The target is a pentapeptide repeat-containing protein from Frankiaceae, possibly a single domain of it: MKRSVTVLGRPPTCDGVPRADLTGANLTDAWLINADLAGAQLTGATLTGARLDGTNLSTAMGLTAAQVAAARGDAWTRLPNDMQRPGSWPPYDPSVDLLVEGS

The starting design is an 83-residue minibinder: QISLNNFSIYANLLVQQGKITREELEKMFKEAIEALRKKFADAIERNKGKVSEEELKKLEKRGEYDVKLYEEMYEYLLKKIEQ

Computed backbone of the complex, before any changes:
Amino acid sequence: MKRSVTVLGRPPTCDGVPRADLTGANLTDAWLINADLAGAQLTGATLTGARLDGTNLSTAMGLTAAQVAAARGDAWTRLPNDMQRPGSWPPYDPSVDLLVEGS
Amino acid sequence: QISLNNFSIYANLLVQQGKITREELEKMFKEAIEALRKKFADAIERNKGKVSEEELKKLEKRGEYDVKLYEEMYEYLLKKIEQ
């Protein structure tokens, strides 16, 4: 890769909590497919129409039910444990993730 | 593994900021899709004979779906650059 990708995270480490700061970000219609947004700050962000296919939002900060309901998720979109999954989304299916994740 | 976890966000940001050319975007997506296909091919091979045929089909379909999504994202971002 010609350019280093450091904008939204650090290299994986055992001590860091790389967090994307997306406070107030306009993510309308954004393609966030397979993004790792665990621990990301999403307070005030606009997710209307955003594609969250396979997106990891576990432990995301400031994420609200309204933001999630305005976005499009699939069976592999992960949400914070306490957040109710929109009825319009397919049921969560972690089974394929286990087969794809290597050790 | 190409860092696919934040690839979509990074690609969007580079295009939005005008910091990537059409040629660089094409190369970036070609490499990402190649890595994605290899990832699923490797996963299918690792699990052959160890899980049900139905689970292997789910895995294959997930890979095809992801490749299609990346191809669609490339088309979308390419149009943004050409504007």

The site consists mostly of target loops, which present Trp31, Leu32, Ile33, Asn34, Asp36 and Trp76, together with a stretch near the C-terminus from Asp93 to Val100. The binder's first helix lies along target residues 31 to 37, its second meets target Leu99 and Val100, and its third runs from target Asp93 past Trp76 to Trp31. All structures and binding effects described here come from computation, and none has been measured.

With tyrosine 10 to tryptophan, lysine 19 to glutamate, arginine 46 to lysine and aspartate 66 to glutamate, predicted binding stays put. Binder positions 10 and 19 make no lasting contact, and Glu66 keeps the hydrogen bond to target Asn34. Lys46 gives up the arginine's hydrogen bonds to the backbone of target Leu99 and Val100, a loss perhaps offset by a new bond from binder Tyr70 to Asn34. The starting design is retained.

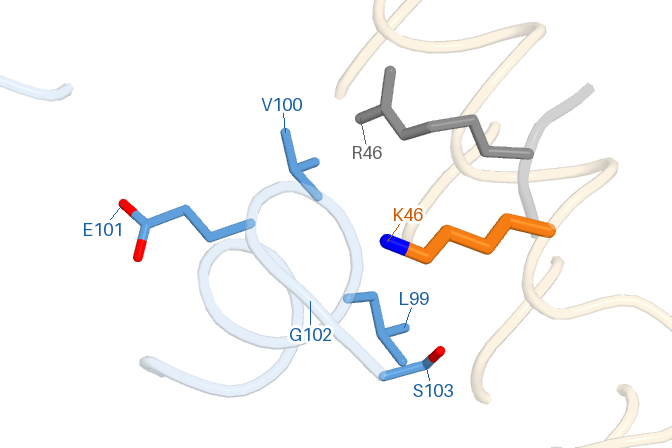
Arginine 46 to lysine near target Leu99 and Val100, with the old side chain gray, the new one orange and target residues blue. Dashes in these pictures mark polar contacts in a single prediction; the text counts only contacts that most of the models share.

The next variant carries glutamine 16 to lysine and lysine 39 to methionine, and is predicted to bind about as tightly as the starting design, which stays. Binder position 16 is free of the target in both. Met39 rests against target Val100 as the lysine did, suggesting that this contact needs no charge.

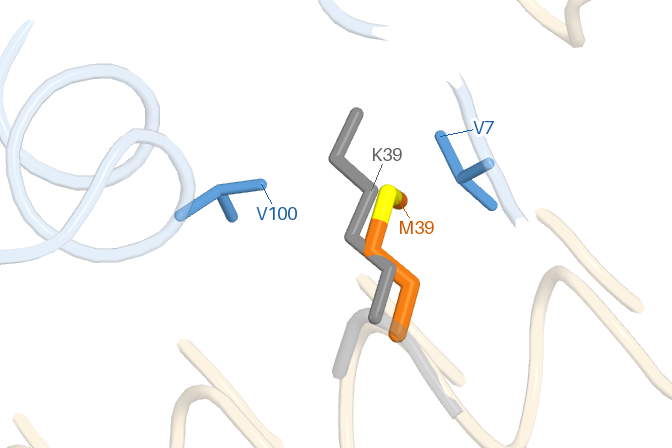
Lysine 39 to methionine, with target Val7 and Val100.

For leucine 4 to asparagine, glutamate 24 to glutamine, glutamate 72 to aspartate and methionine 73 to arginine, the computed strength of binding shrinks greatly. The variant cannot be placed reliably on the target. In the third helix, Glu72 lay against target Trp31, and Met73 against Trp31 and Ile33. Shortening one and charging the other may spoil this hydrophobic patch, though no replacement is isolated.

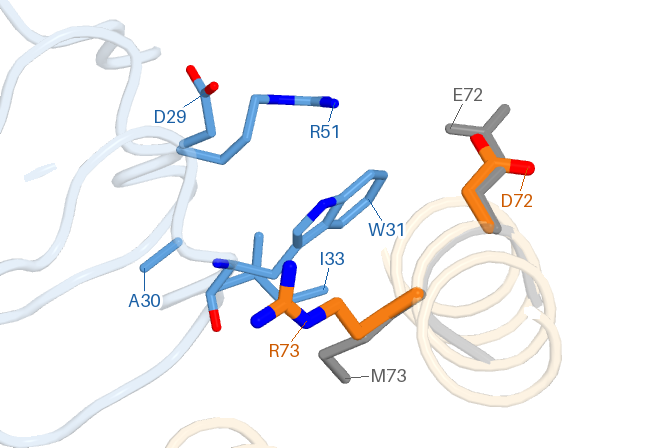
Methionine 73 to arginine and glutamate 72 to aspartate near target Trp31 and Ile33, with the variant laid onto the earlier pose.

Given asparagine 6 to glycine, tyrosine 10 to methionine, asparagine 12 to phenylalanine and lysine 58 to arginine, modelled binding stays level. Binder positions 6 and 12 lose hydrogen bonds to the target backbone, and position 58 loses its salt bridge to target Asp93. Phe12 finds target Leu27 and Ala30 instead, so nonpolar contact may compensate. Nothing is carried forward.

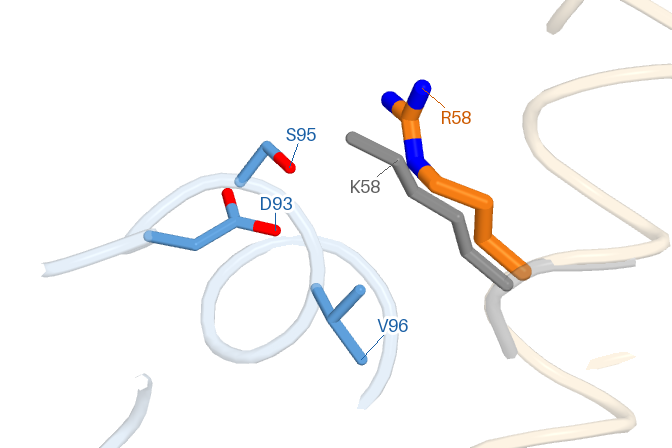
Lysine 58 to arginine, with target Asp93, Ser95 and Val96.

When asparagine 5 to glycine, isoleucine 20 to valine, glutamate 72 to leucine and methionine 73 to isoleucine are combined, predicted binding goes down. No dependable pose emerges. Binder Asn5 had bonded to target Asp36 through its backbone, which glycine can also do, and Ile20 had no regular contact. Suspicion therefore falls on the pair beside target Trp31, even though both new side chains are hydrophobic.

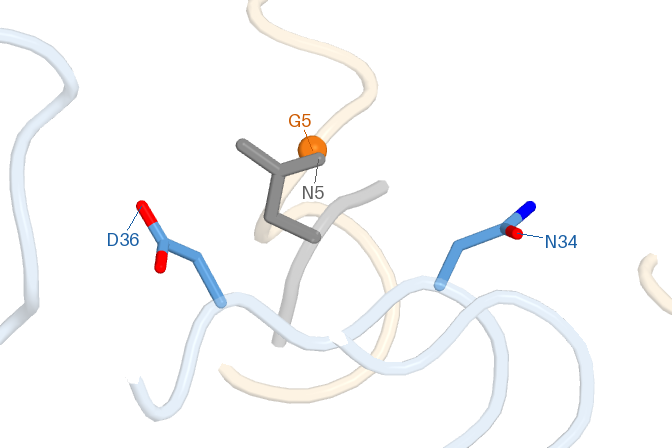
Asparagine 5 to glycine, with target Asn34 and Asp36.

Arginine 62 to tyrosine with methionine 73 to isoleucine gives what is expected to be a looser binder than the starting design. Its position on the target is uncertain. Binder Arg62 had lain against target Trp76 and Val96 while pairing with Asp97, and tyrosine cannot form that salt bridge. Branched Ile73 may also fit less well than flexible methionine.

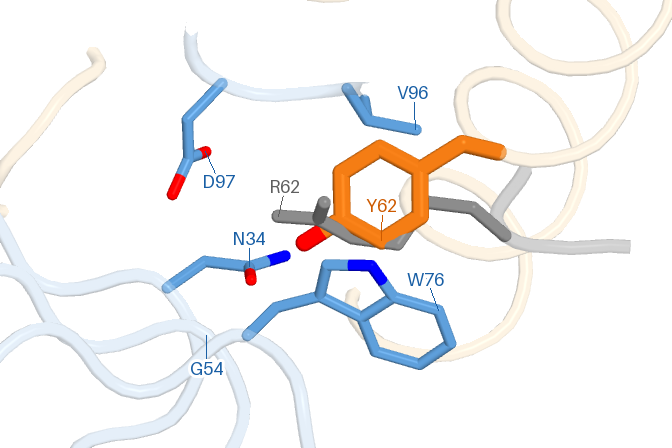
Arginine 62 to tyrosine, with target Trp76, Val96 and Asp97.

For asparagine 5 to proline, leucine 14 to glutamate and lysine 39 to leucine, the predicted strength of binding persists. The binder moves somewhat, and its Leu39 leaves target Val100 to graze Leu99. Position 14 remains out of contact. Pro5 keeps the backbone hydrogen bond to target Asp36, so that link does not require asparagine. The starting design still stands.

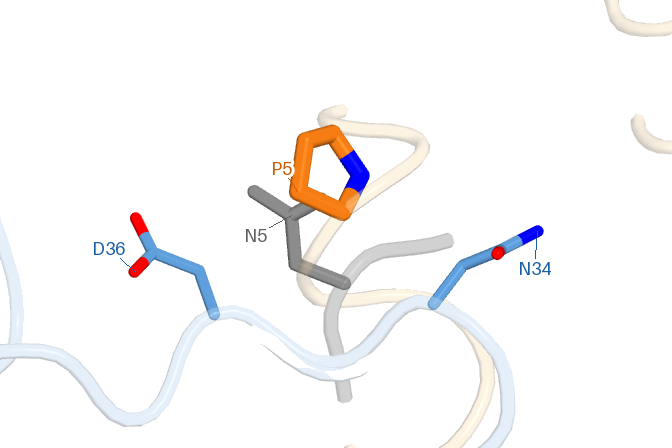
Asparagine 5 to proline, with target Asn34 and Asp36.

Given asparagine 5 to glycine, leucine 13 to phenylalanine and asparagine 47 to leucine, computed binding rises. Binder Gly5 keeps the bond to target Asp36, Phe13 has no firm contact, and Leu47 drops a hydrogen bond to target Leu99 and brushes Leu98. The binder settles differently: in its second helix, Lys39 and Phe40 move from target Val100 to Leu99, and Phe40 also reaches Trp76. This hydrophobic seating may explain the gain. The variant becomes the best design so far.

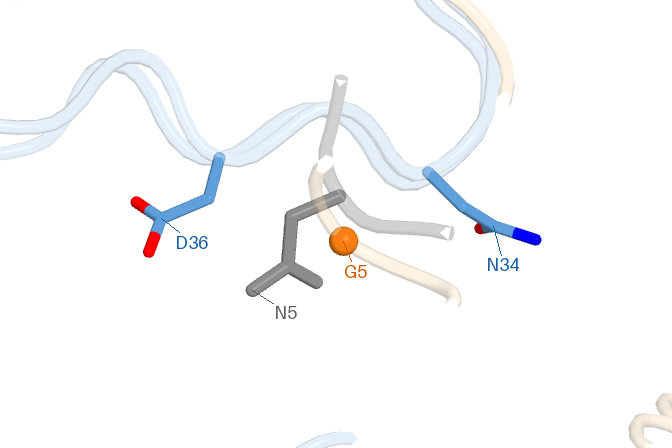
Asparagine 5 to glycine, shown beside target Asn34 and Asp36.

With tyrosine 10 to isoleucine and asparagine 12 to histidine, predicted binding goes up. Binder position 10 stays clear of the target. His12 trades a hydrogen bond to the backbone of target Trp31 for one to that of Asn26, and its ring meets Ala30. Further along the first helix, Phe13 now reaches target Leu22 and Leu27, and Gln16 bonds to the Asn26 backbone. This broader footprint is the likely benefit, and both replacements are kept.

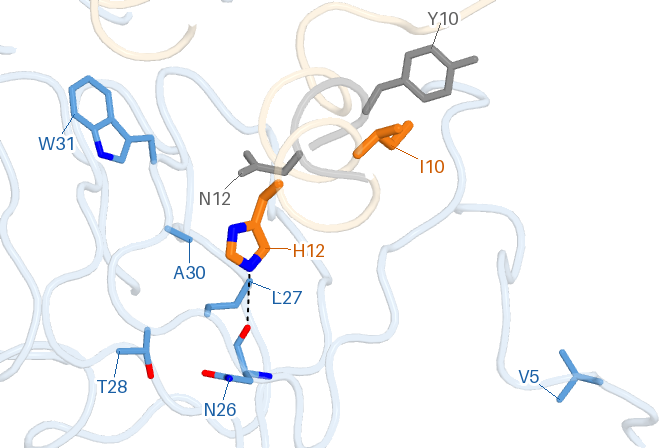
Asparagine 12 to histidine and tyrosine 10 to isoleucine, with target Asn26, Leu27, Ala30 and Trp31.

A variant with glutamine 16 to arginine, aspartate 66 to asparagine and methionine 73 to isoleucine is modelled as a far looser binder than the best design so far. Binder Arg16 still bonds to target Asn26, but His12 no longer does, and Asn66 loses the hydrogen bond to target Asn34. Ile73 touches target Trp31 and Ile33, while binder Tyr76 comes away from Trp31. The damage appears spread over the first and third helices.

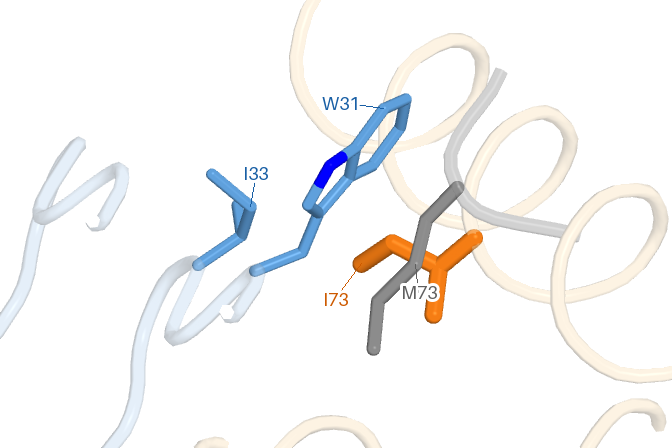
Methionine 73 to isoleucine, with target Trp31 and Ile33.

For serine 8 to isoleucine, arginine 62 to asparagine and tyrosine 70 to tryptophan, the expected strength of binding shrinks sharply. No trustworthy complex is obtained. Binder Ser8 had bonded to the backbone of target Ile33, Tyr70 had leaned on that residue, and Arg62, in the current pose, had paired with target Asp74 beside Trp76. Added bulk around Ile33 or the lost charge could be responsible.

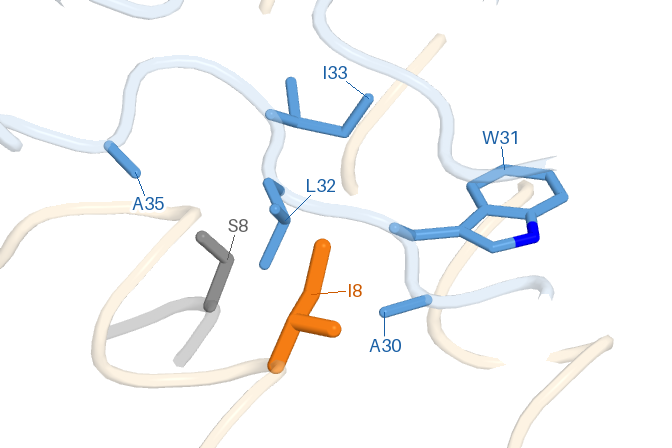
Serine 8 to isoleucine near target Leu32 and Ile33, with the variant laid onto the earlier pose.

Given leucine 59 to aspartate and tyrosine 70 to glutamine, predicted binding drops steeply. Binder Leu59 sat among target Trp76, Leu98 and Leu99, surroundings ill suited to a carboxylate, and Asp59 only skims Leu99. Gln70 keeps little of the ring's contact with target Ile33. Binder Phe40 also leaves target Trp76, and Arg62 loses its salt bridge, as though the whole cluster loosens.

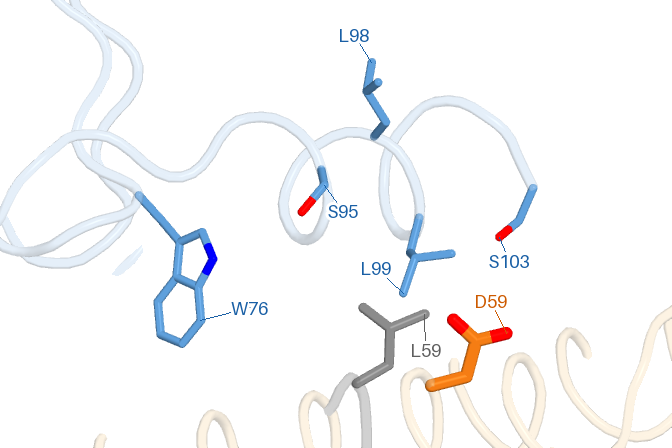
Leucine 59 to aspartate, with target Trp76, Leu98 and Leu99.

With serine 8 to isoleucine and arginine 46 to methionine, computed binding goes down a long way. The binder's placement is again unresolved. Methionine cannot reproduce the hydrogen bond from binder Arg46 to the backbone of target Leu98. Ile8 has now appeared in two heavy losses, hinting that it crowds target Leu32 and Ile33, although it is never tested alone.

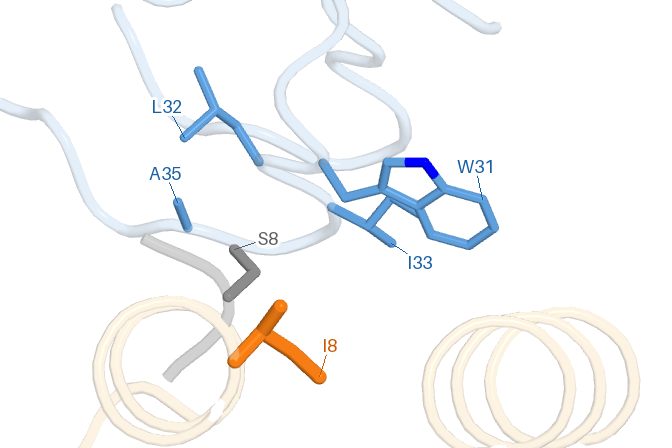
Serine 8 to isoleucine, with target Trp31, Leu32, Ile33 and Ala35.

Glutamine 16 to leucine, lysine 58 to asparagine, methionine 73 to aspartate and tyrosine 76 to lysine together yield a predicted binder far looser than the best design so far. Binder residues 12 and 16 both release target Asn26, and the salt bridge to target Asp93 disappears. Asp73 and Lys76 still touch target Trp31, but charged groups probably cover an indole less well than methionine and tyrosine do.

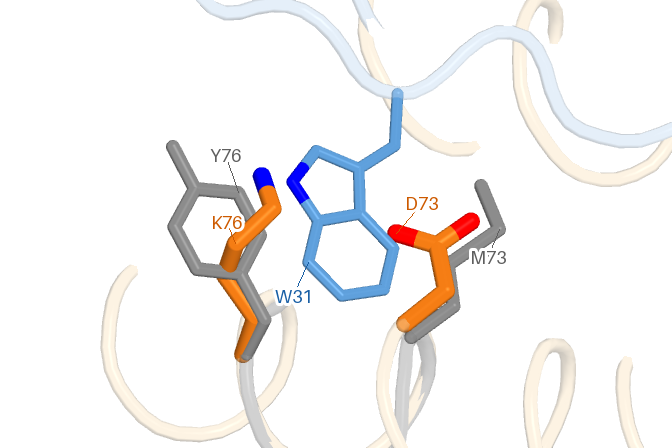
Tyrosine 76 to lysine and methionine 73 to aspartate beside target Trp31, with the old binder laid onto the new pose.

For asparagine 6 to alanine, serine 8 to proline, lysine 19 to leucine and glutamate 45 to lysine, the modelled strength of binding grows. Of these binder positions, only 8 is in regular contact. Proline gives up the hydrogen bond to target Ile33 and nestles against Leu32 and Ala35, while binder Tyr70 now bonds to the Ile33 backbone. A compact ring, easily accommodated near the start of a helix, may fit where isoleucine apparently does not. The replacements are carried forward together and share the credit.

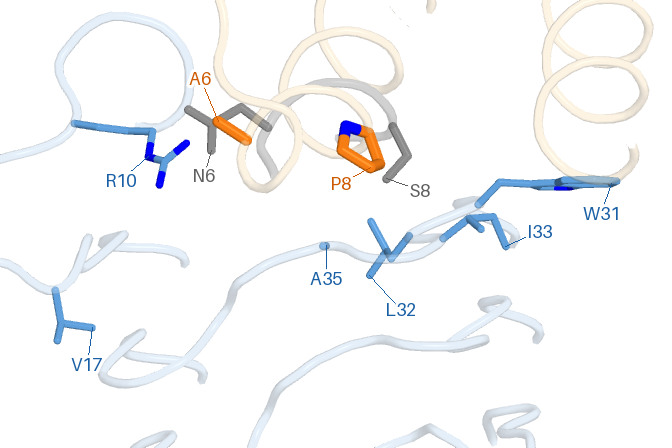
Serine 8 to proline and asparagine 6 to alanine, with target Leu32, Ile33 and Ala35.

Given phenylalanine 7 to methionine, isoleucine 9 to valine and glutamine 17 to glutamate, predicted binding stays level. Binder positions 7 and 17 have little or no contact. The shorter Val9 only grazes target Ala35 and Leu37, which isoleucine met firmly, yet no clear penalty follows. The best design so far is unchanged.

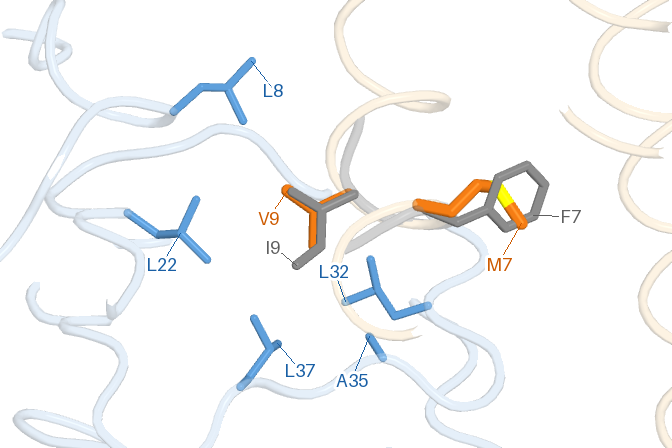
Isoleucine 9 to valine and phenylalanine 7 to methionine, with target Leu32, Ala35 and Leu37.

With histidine 12 to arginine, glutamine 16 to asparagine, leucine 69 to methionine and methionine 73 to tyrosine, expected binding goes down markedly. Binder Arg12 and the shorter Asn16 both miss target Asn26, and Phe13 lifts off target Leu22 and Leu27. Met69 keeps target Ile33 but loses Asp53, while Tyr73 stays on Trp31. New hydrogen bonds to target Ser95 seem not to make up for the first helix's losses.

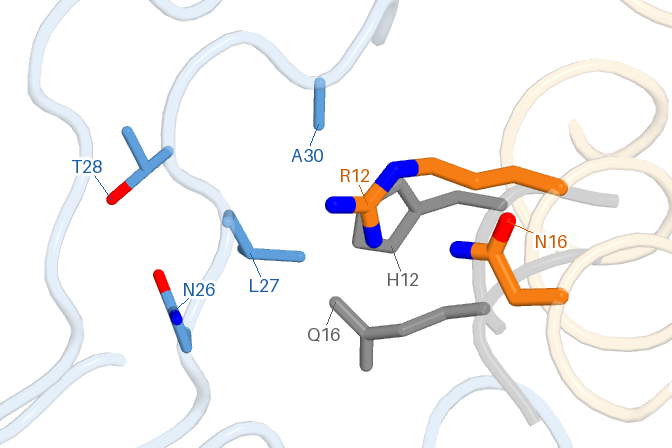
Histidine 12 to arginine and glutamine 16 to asparagine, with target Asn26, Leu27 and Ala30.

The best design overall is the variant that introduced Pro8, with a confidently modelled interface and far better predicted binding than the start: QISLGAFPIIAHFLVQQGLITREELEKMFKEAIEALRKKFADAIKRLKGKVSEEELKKLEKRGEYDVKLYEEMYEYLLKKIEQ

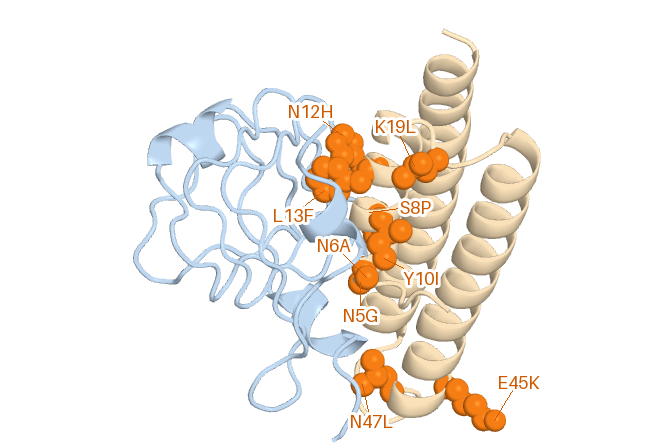
The final complex, with the target pale blue, the binder pale orange and side chains that differ from the start as orange spheres.

For this target, the predictions favor hydrophobic patches bordered by hydrogen bonds to exposed backbone, though every inference comes from grouped replacements. At the binder's N-terminal end, position 5 bonds through its backbone to target Asp36 and accepts glycine, proline or asparagine. Position 8 suits proline or serine, and position 9 isoleucine or valine. His12 and Gln16 hold the backbone of target Asn26, with Phe13 covering Leu22 and Leu27.

Around target Trp76, Leu98 and Leu99, the predictions favor nonpolar binder residues, namely Phe40, Leu47 and Leu59. Beside them, binder Arg46 bonds to the Leu98 backbone and Arg62 pairs with target Asp74, while the salt bridge from Lys58 seems more dispensable. Target Asn34 is best met by an acidic residue at 66, Ile33 by Leu69 and Tyr70, and Trp31 by Glu72, Met73 and Tyr76.

The changes to avoid are isoleucine at binder position 8, a charge at 59, removal of Arg62 or Tyr70, and loss of the bonds to target Asn26. Met73 deserves particular care, since every variant that replaces it is predicted to bind more weakly, even when the newcomer is hydrophobic.